Student: The target is a STAS/SEC14 domain-containing protein from Halobacteria.

Target sequence: MAETERKPESQRAEQEWSLYVEDGVVIAEFPEGMPTERSEFEKVNQRFETLASRPDVHAHLSWLKMDKALSKDVFEKAQEAAKMGLEYDITKWVMVSDGIKNMALRSKISDISGVETNTANTFSEGMEWAQR

Starting minibinder: SPLSPEEVKAVNFRIYFDIAMYGEGLEKDPEFLAEAQRVRRAVAEEGDVAAAERFMRRLKERAEQ

Here is the predicted structure of the unmutated complex.
Amino acid sequence: MAETERKPESQRAEQEWSLYVEDGVVIAEFPEGMPTERSEFEKVNQRFETLASRPDVHAHLSWLKMDKALSKDVFEKAQEAAKMGLEYDITKWVMVSDGIKNMALRSKISDISGVETNTANTFSEGMEWAQR
Amino acid sequence: SPLSPEEVKAVNFRIYFDIAMYGEGLEKDPEFLAEAQRVRRAVAEEGDVAAAERFMRRLKERAEQ
């Protein structure tokens, strides 16, 4: 009964952000065309905390496929997530994009003591670093 | 006069932030990226912060059209 009322994953993934765990890494997928308002990233951070609280997770990968400009609110929310993640032993944070957003976000998060940061141009490279 | 490595890094991060915030539609454009690289090089090699500020101002003005 409950399973028949869920939206198809393919429709959700194309237009919506998603967070999940793979190989000990909390992955946040930010698809092209997603909304970038502050309230959207408040929801992202709530989901991130849920996954970050798992004892088997110690790293985070942000997969930045969105093409819209990022607001200052997005940078603030990312920094808040990284600080909160440290309380759950999320000590590695990699930003993945084929553009410049990965460097912009890394620079904001690299100010946080105790967080090791990196950038990558591909998901595979980012996951490889995150698992080290 | 030349900037310290830390000062160069700080100016470069300001450039990255402004591209991410105001560079919608340009972020993957090779000519735009080449211009951004020339600006970063002028900062690193010549301490030309004014070139960076002009670049960032033009980018913001474009975004506000």
């Amino acid at each position: 009964m409950a399973e028949t009322e869920r939206k198809p994953e393919s429709q959700r993934a194309e237009q919506e952000w998603s967070l999940y765990v793979e190989d000990g890494v909390v992955i946040a997928e930010f698809p092209e065309g997603m909304p970038t308002e502050r309230s959207e990233f408040e929801k992202v951070n709530q989901r991130f905390e849920t996954l970050a609280s798992r004892p088997d997770v110690h790293a985070h990968l942000s997969w930045l496929k969105m093409d819209k400009a990022l607001s200052k609110d997005v940078f603030e929310k990312a920094q808040e997530a990284a600080k909160m993640g440290l309380e759950y032993d999320i000590t590695k944070w990699v930003m993945v994009s084929d553009g410049i957003k990965n460097m912009a976000l890394r620079s904001k998060i690299s100010d946080i003591s105790g967080v090791e940061t990196n950038t990558a141009n591909t998901f595979s490279e980012g996951m490889e670093w995150a698992q080290r | 006069s030349p900037l310290s490595p830390e000062e160069v890094k700080a100016v470069n991060f300001r450039i990255y932030f402004d591209i991410a915030m105001y560079g919608e539609g340009l972020e993957k454009d090779p000519e735009f990226l080449a211009e951004a690289q020339r600006v970063r090089r002028a900062v690193a090699e010549e301490g030309d912060v004014a070139a960076a500020e002009r670049f960032m101002r033009r980018l913001k003005e474009r975004a506000e059209q």

Tutor: Every structure and outcome here is a computed prediction, with no measurement behind it.

Student: Assume the swap F13S is introduced into the binder. Is binding predicted to drop?

Tutor: No, it's predicted to rise. In the binder's first helix, F13 rests against target S107, which serine only grazes. A bulky aromatic ring may be a poor partner for that small polar residue. This variant becomes the template, the best design so far, on which further swaps are made.

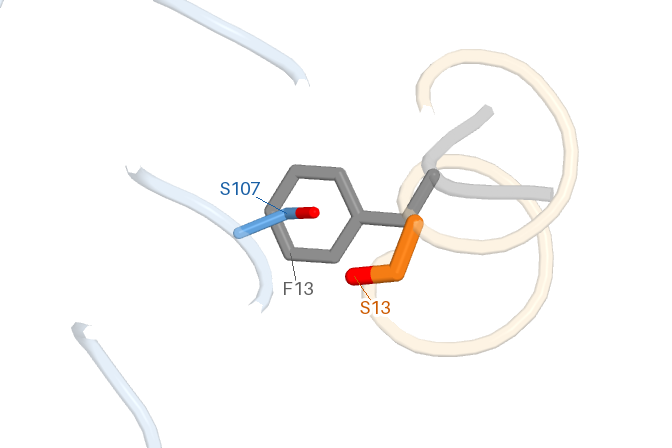
F13S beside target S107, with the old side chain in gray, the new one in orange and the target in blue. Dashes in these pictures mark polar contacts in a single prediction; a bond that most other predictions lack is treated as absent in the text.

Student: Any binding penalty from S13D?

Tutor: None is predicted, and no bonus either. Aspartate makes fuller contact with target S107 than serine does, to no evident benefit. The position seems to accept a small polar side chain with or without a negative charge. The template keeps S13.

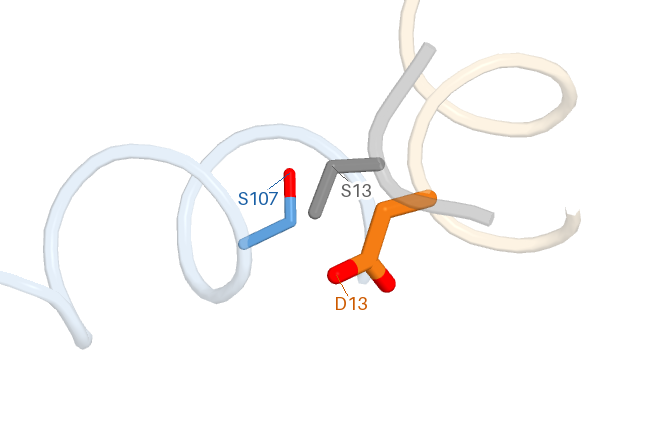
S13D beside target S107.

Student: True or false: the R57A variant is predicted to bind less tightly than the template.

Tutor: False; modelled binding is roughly equal. Position 57 lies in the binder's third helix, where neither arginine nor alanine keeps hold of the target. R57 stays.

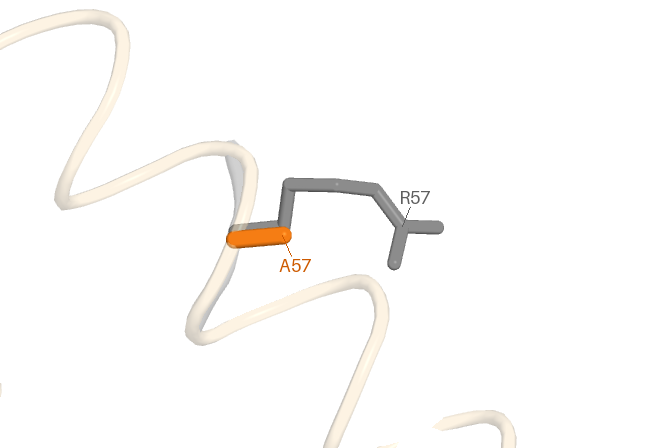
R57A, with no target residue near enough to draw.

Student: Would one anticipate weaker predicted binding from K9T?

Tutor: No, comparable binding is predicted. K9, in the binder's first helix, brushes target S110, while the shorter threonine has no lasting contact. That light touch apparently contributes little, and the template is unchanged.

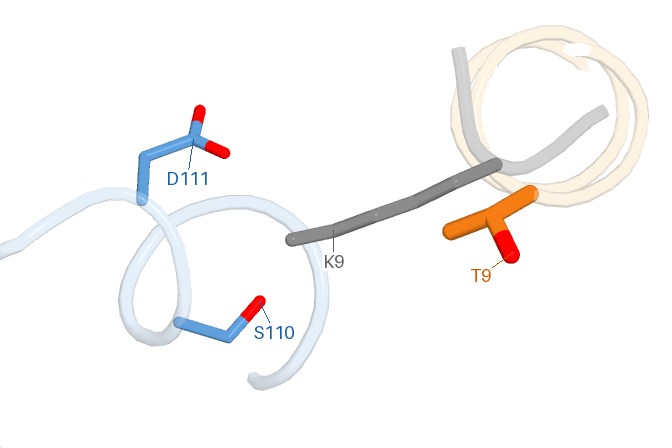
K9T with target S110 and D111.

Student: Suppose M21N is introduced. Is binding predicted to drop?

Tutor: Yes, it's predicted to drop sharply. M21, in the binder's first helix, lightly touches target A69, L70, K72 and F75. The asparagine variant cannot be placed reliably on the target, so its contacts are unknown. A short polar amide may be a poor substitute for a flexible nonpolar chain here. M21 stays.

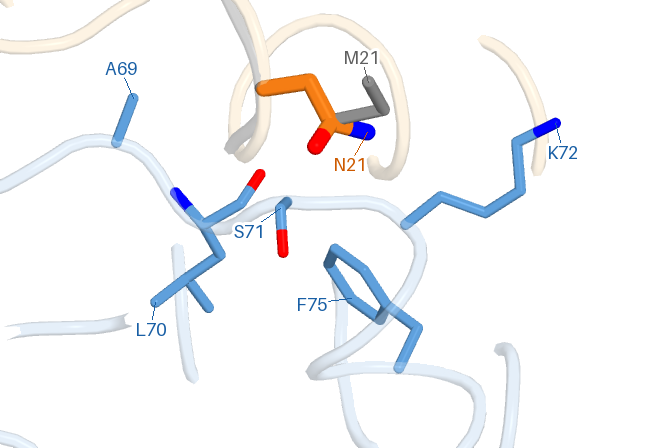
M21N laid onto the template's pose, with target A69, L70, S71, K72 and F75.

Student: Does F17V carry a binding penalty?

Tutor: No, it brings a large predicted bonus. F17, in the binder's first helix, lies against target K72, F75 and K108. Valine keeps F75 and K108 and trades K72 for target A104. In addition, binder A20 now nestles against target L70, and binder M21 against target F75. The smaller side chain probably lets the helix sit more snugly. F17V joins F13S in the template.

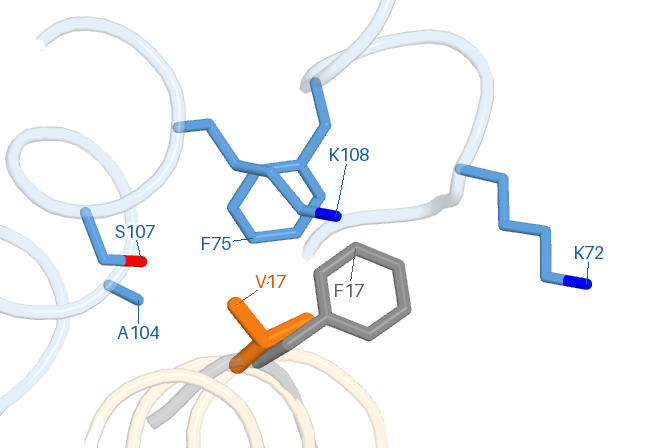
F17V with target K72, F75, A104, S107 and K108.

Student: True or false: V17L is predicted to bind less tightly than the template.

Tutor: True, it binds less tightly in the prediction. Leucine meets target F75, A104 and K108 just as valine does, but binder A20 shifts its packing from target L70 to F75. Both side chains are nonpolar, so leucine's extra length may be nudging the helix out of place. V17 stays.

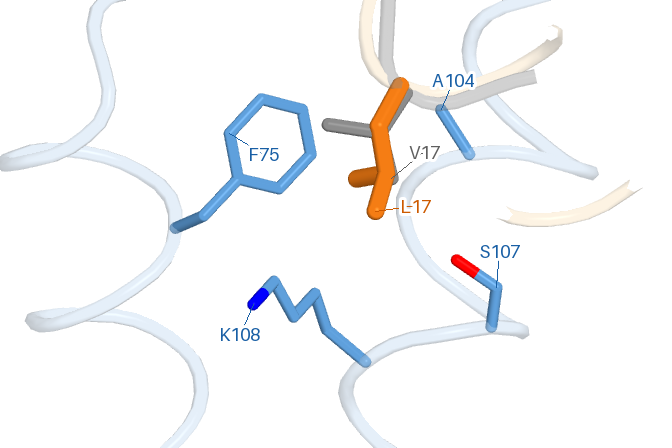
V17L with target F75, A104, S107 and K108.

Student: Would one expect the R40M variant to bind less well than the template?

Tutor: No, similar binding is expected. Neither arginine nor methionine engages the target steadily from this spot in the binder's second helix, which may be why losing the charge matters little. The template keeps R40.

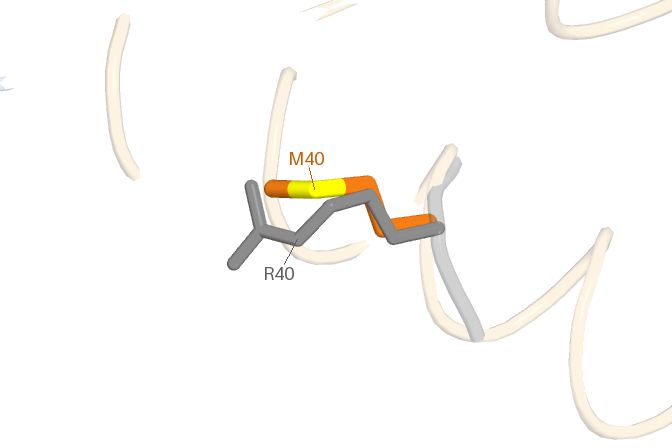
R40M, with no target residue close enough to show.

Student: Assume M21K is made. Does predicted binding fall?

Tutor: Yes, it's predicted to fall a long way. Binder M21 now lies against target K72 and F75, and lysine retains only F75. Lysine has a similar reach, but its positive tip is probably unwelcome near target K72. Together with M21N, this suggests that methionine's nonpolar character matters. The swap is dropped.

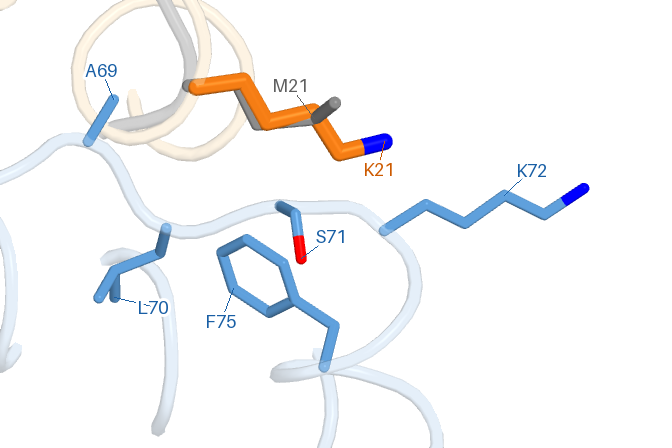
M21K with target A69, L70, S71, K72 and F75.

Student: Any binding penalty from E27Q?

Tutor: Yes, a heavy predicted penalty. E27, in the loop after the binder's first helix, rests against target K101 and forms a salt bridge with it. Glutamine touches target I100 instead, and binder E24 loses its hydrogen bond to the backbone of target A69. Glutamine is nearly the same shape but neutral, which points to the charge as an anchor for this loop. E27 stays.

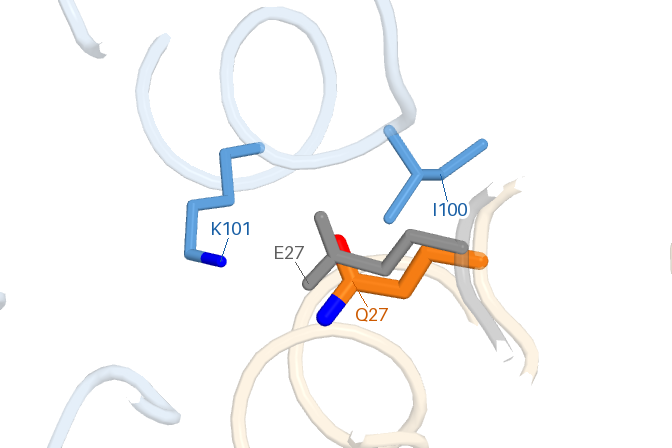
E27Q with target I100 and K101.

Student: True or false: the A20L variant has weaker computed binding than the template.

Tutor: True, its computed binding is far weaker. A20, in the binder's first helix, tucks against target L70, and their backbones share a hydrogen bond. The leucine variant has no trustworthy placement from which to read contacts. Backbones must come close to bond this way, so there is probably no room for a larger side chain. A20 stays.

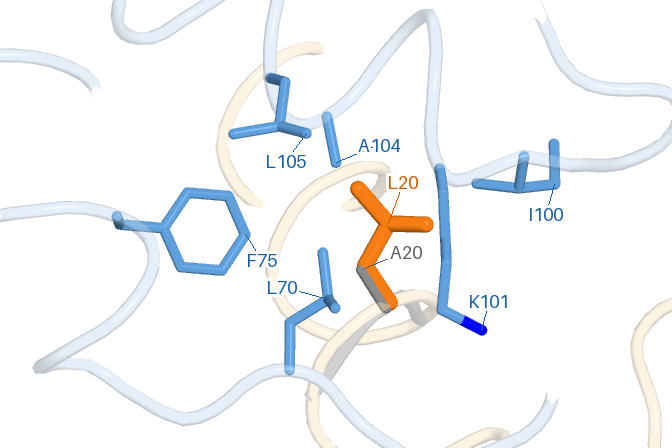
A20L laid onto the template's pose, with target L70, F75, I100, K101, A104 and L105.

Student: Would one anticipate poorer modelled binding with V17R?

Tutor: Yes, weaker binding is predicted. Arginine keeps valine's contacts with target F75, A104 and K108 and adds a hydrogen bond to target S107, while binder E27 gains contact with target I100. However, it also puts a positive charge near target K108. Repulsion and bulk plausibly outweigh the additions, and the template keeps valine.

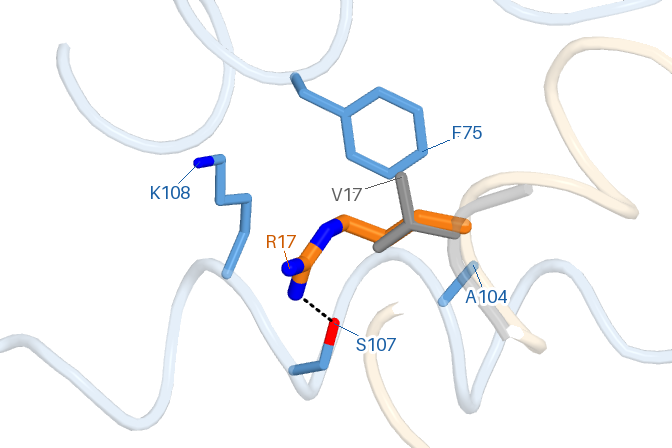
V17R with target F75, A104, S107 and K108.

Student: Say L33F is introduced. Is binding predicted to drop?

Tutor: Yes, it's predicted to drop. L33 reaches from the binder's second helix to target I100, a nonpolar pairing that phenylalanine does not maintain. Binder E27 also stops packing against target K101, and binder K28 loses its salt bridge to target D98. The ring may be disturbing the neighbouring loop. L33 stays.

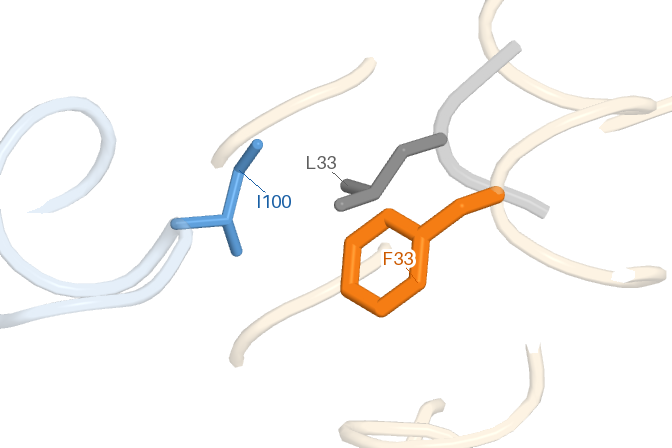
L33F beside target I100.

Student: Is there a binding penalty for L33I?

Tutor: Neither a penalty nor a bonus is predicted. Isoleucine also loses steady contact with target I100, but the binder loop keeps its salt bridges and its E27 picks up contact with I100. This suggests that the trouble with L33F lies more in the loop than in the lost I100 contact. The template is unchanged.

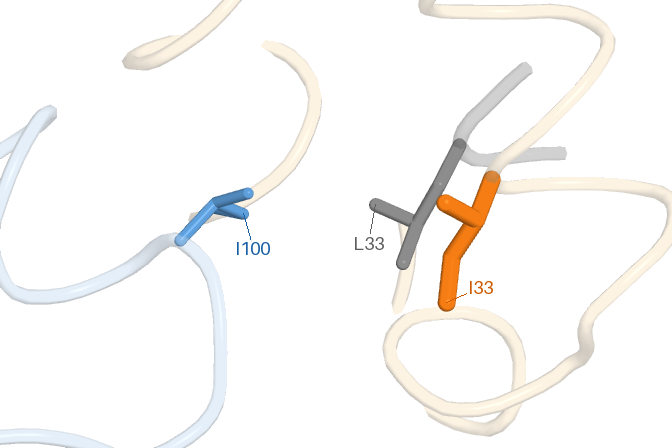
L33I beside target I100.

Student: True or false: E27H is predicted to loosen binding relative to the template.

Tutor: True, and the predicted loss is large. Histidine lies against target D67, giving up glutamate's packing and salt bridge with target K101. Binder E24 also loses both its packing and its hydrogen bond with target A69. As with glutamine, removing the negative charge seems to unsettle more of the loop than the swapped residue. E27 stays.

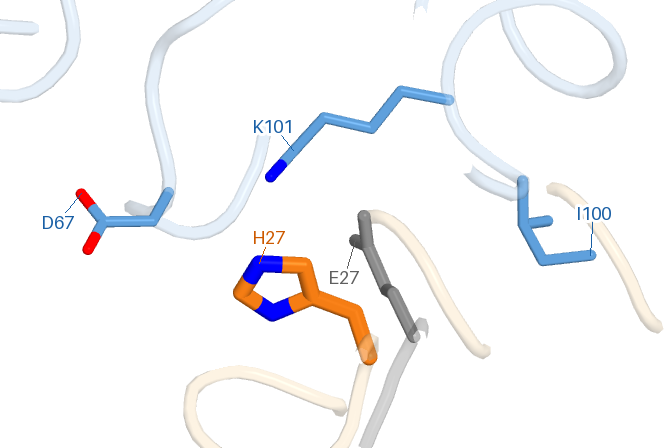
E27H with target D67, I100 and K101.

Student: Would one expect the E24M variant to bind less well?

Tutor: Yes, much weaker binding is predicted. In the binder loop, E24 sits against target K68 and A69 and hydrogen bonds to the A69 backbone. Methionine touches both, plus target D67 and K101, but lacks that bond, and binder E27 loses its packing with K101. Wider contact apparently cannot replace a well-placed carboxylate. The swap is dropped.

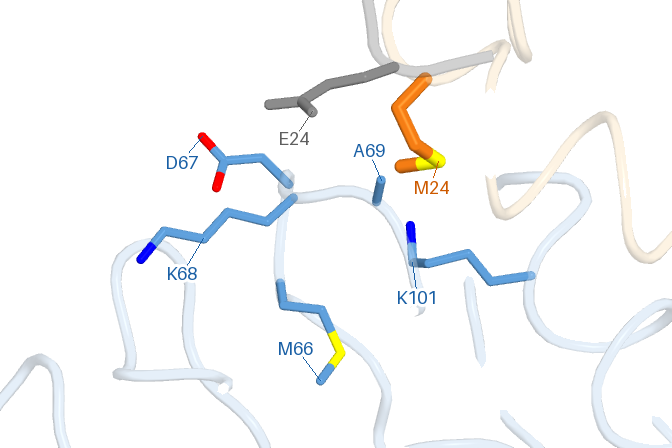
E24M with target M66, D67, K68, A69 and K101.

Student: Assume A36M is introduced. Is binding predicted to drop?

Tutor: No, it's predicted to rise. A36, in the binder's second helix, has no stable contact with the target, whereas methionine reaches target I100. Binder E27 also gains a hydrogen bond to the I100 backbone. The longer nonpolar chain probably helps cover that isoleucine and may steady the loop beside it. A36M enters the template.

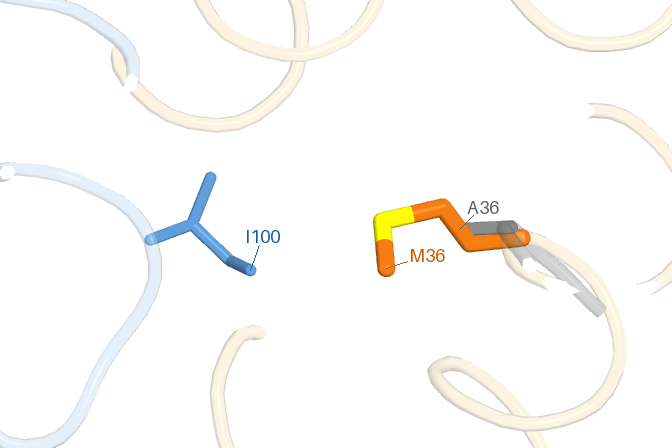
A36M beside target I100.

Student: Any binding penalty from V17Y?

Tutor: Yes, a penalty is predicted. Tyrosine keeps contact with target F75 and K108 but loses target A104, which phenylalanine also misses. Leucine, arginine and both aromatics all trail valine, so compact size looks like the common requirement. V17 stays.

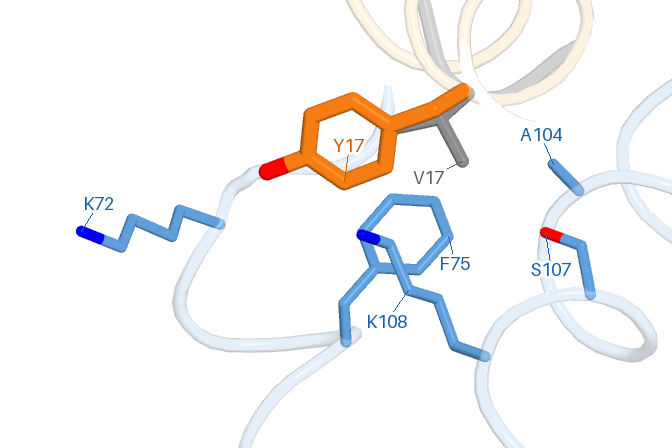
V17Y with target K72, F75, A104, S107 and K108.

Student: True or false: the D18Y variant is predicted to bind less tightly than the template.

Tutor: False; predicted binding is about equal. Although position 18 is next to V17 in the binder's first helix, neither aspartate nor tyrosine makes lasting contact with the target. Adjacent residues in a helix point in different directions, which likely explains the tolerance. The template keeps D18.

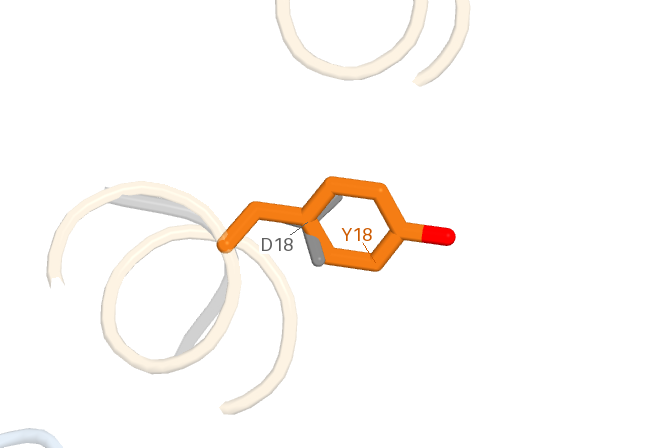
D18Y, with no target residue within drawing range.

Student: Which design ranks best overall?

Tutor: The one carrying F13S+F17V+A36M. It is predicted to bind far better than the start, and its interface is modelled with confidence.

Final sequence: SPLSPEEVKAVNSRIYVDIAMYGEGLEKDPEFLAEMQRVRRAVAEEGDVAAAERFMRRLKERAEQ

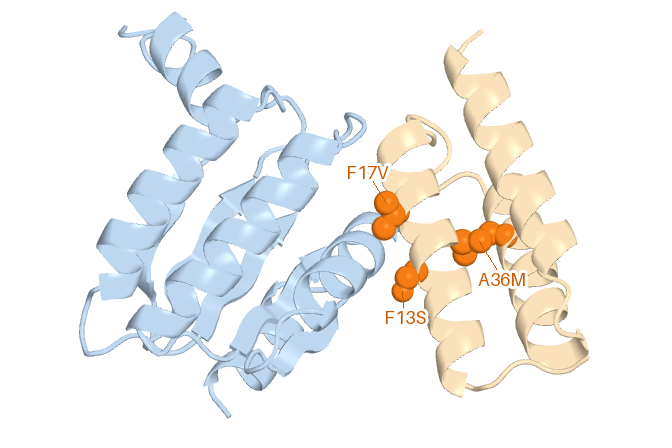
The whole final complex, with the target in pale blue, the binder in pale orange and the side chains from F13S+F17V+A36M as orange spheres.

Student: What does this target want from a binder?

Tutor: The predictions favor a closely seated first helix with a largely nonpolar face. That means a compact V17 against target F75, A104 and K108, a tiny A20 whose backbone bonds to target L70, and a nonpolar M21 against target K72 and F75. Binder position 13 does better small and polar than as phenylalanine.

In the binder loop, they favor glutamates: E24 to hydrogen bond with the backbone of target A69, and E27 to pair with target K101. From the second helix, they favor aliphatic side chains near target I100, with methionine at 36 and leucine or isoleucine at 33. Binder Y16 and I19 also lie against I100, and binder K28 forms a salt bridge with target D98, though no variant tests those positions.

The predictions argue against larger side chains at binder positions 17 and 20, asparagine or lysine at 21, losing the acid at 24 or 27, and phenylalanine at 33. The swaps at 9, 18, 40 and 57 make little difference. Overall, they favor matching size and charge to each site over simply touching more of the target.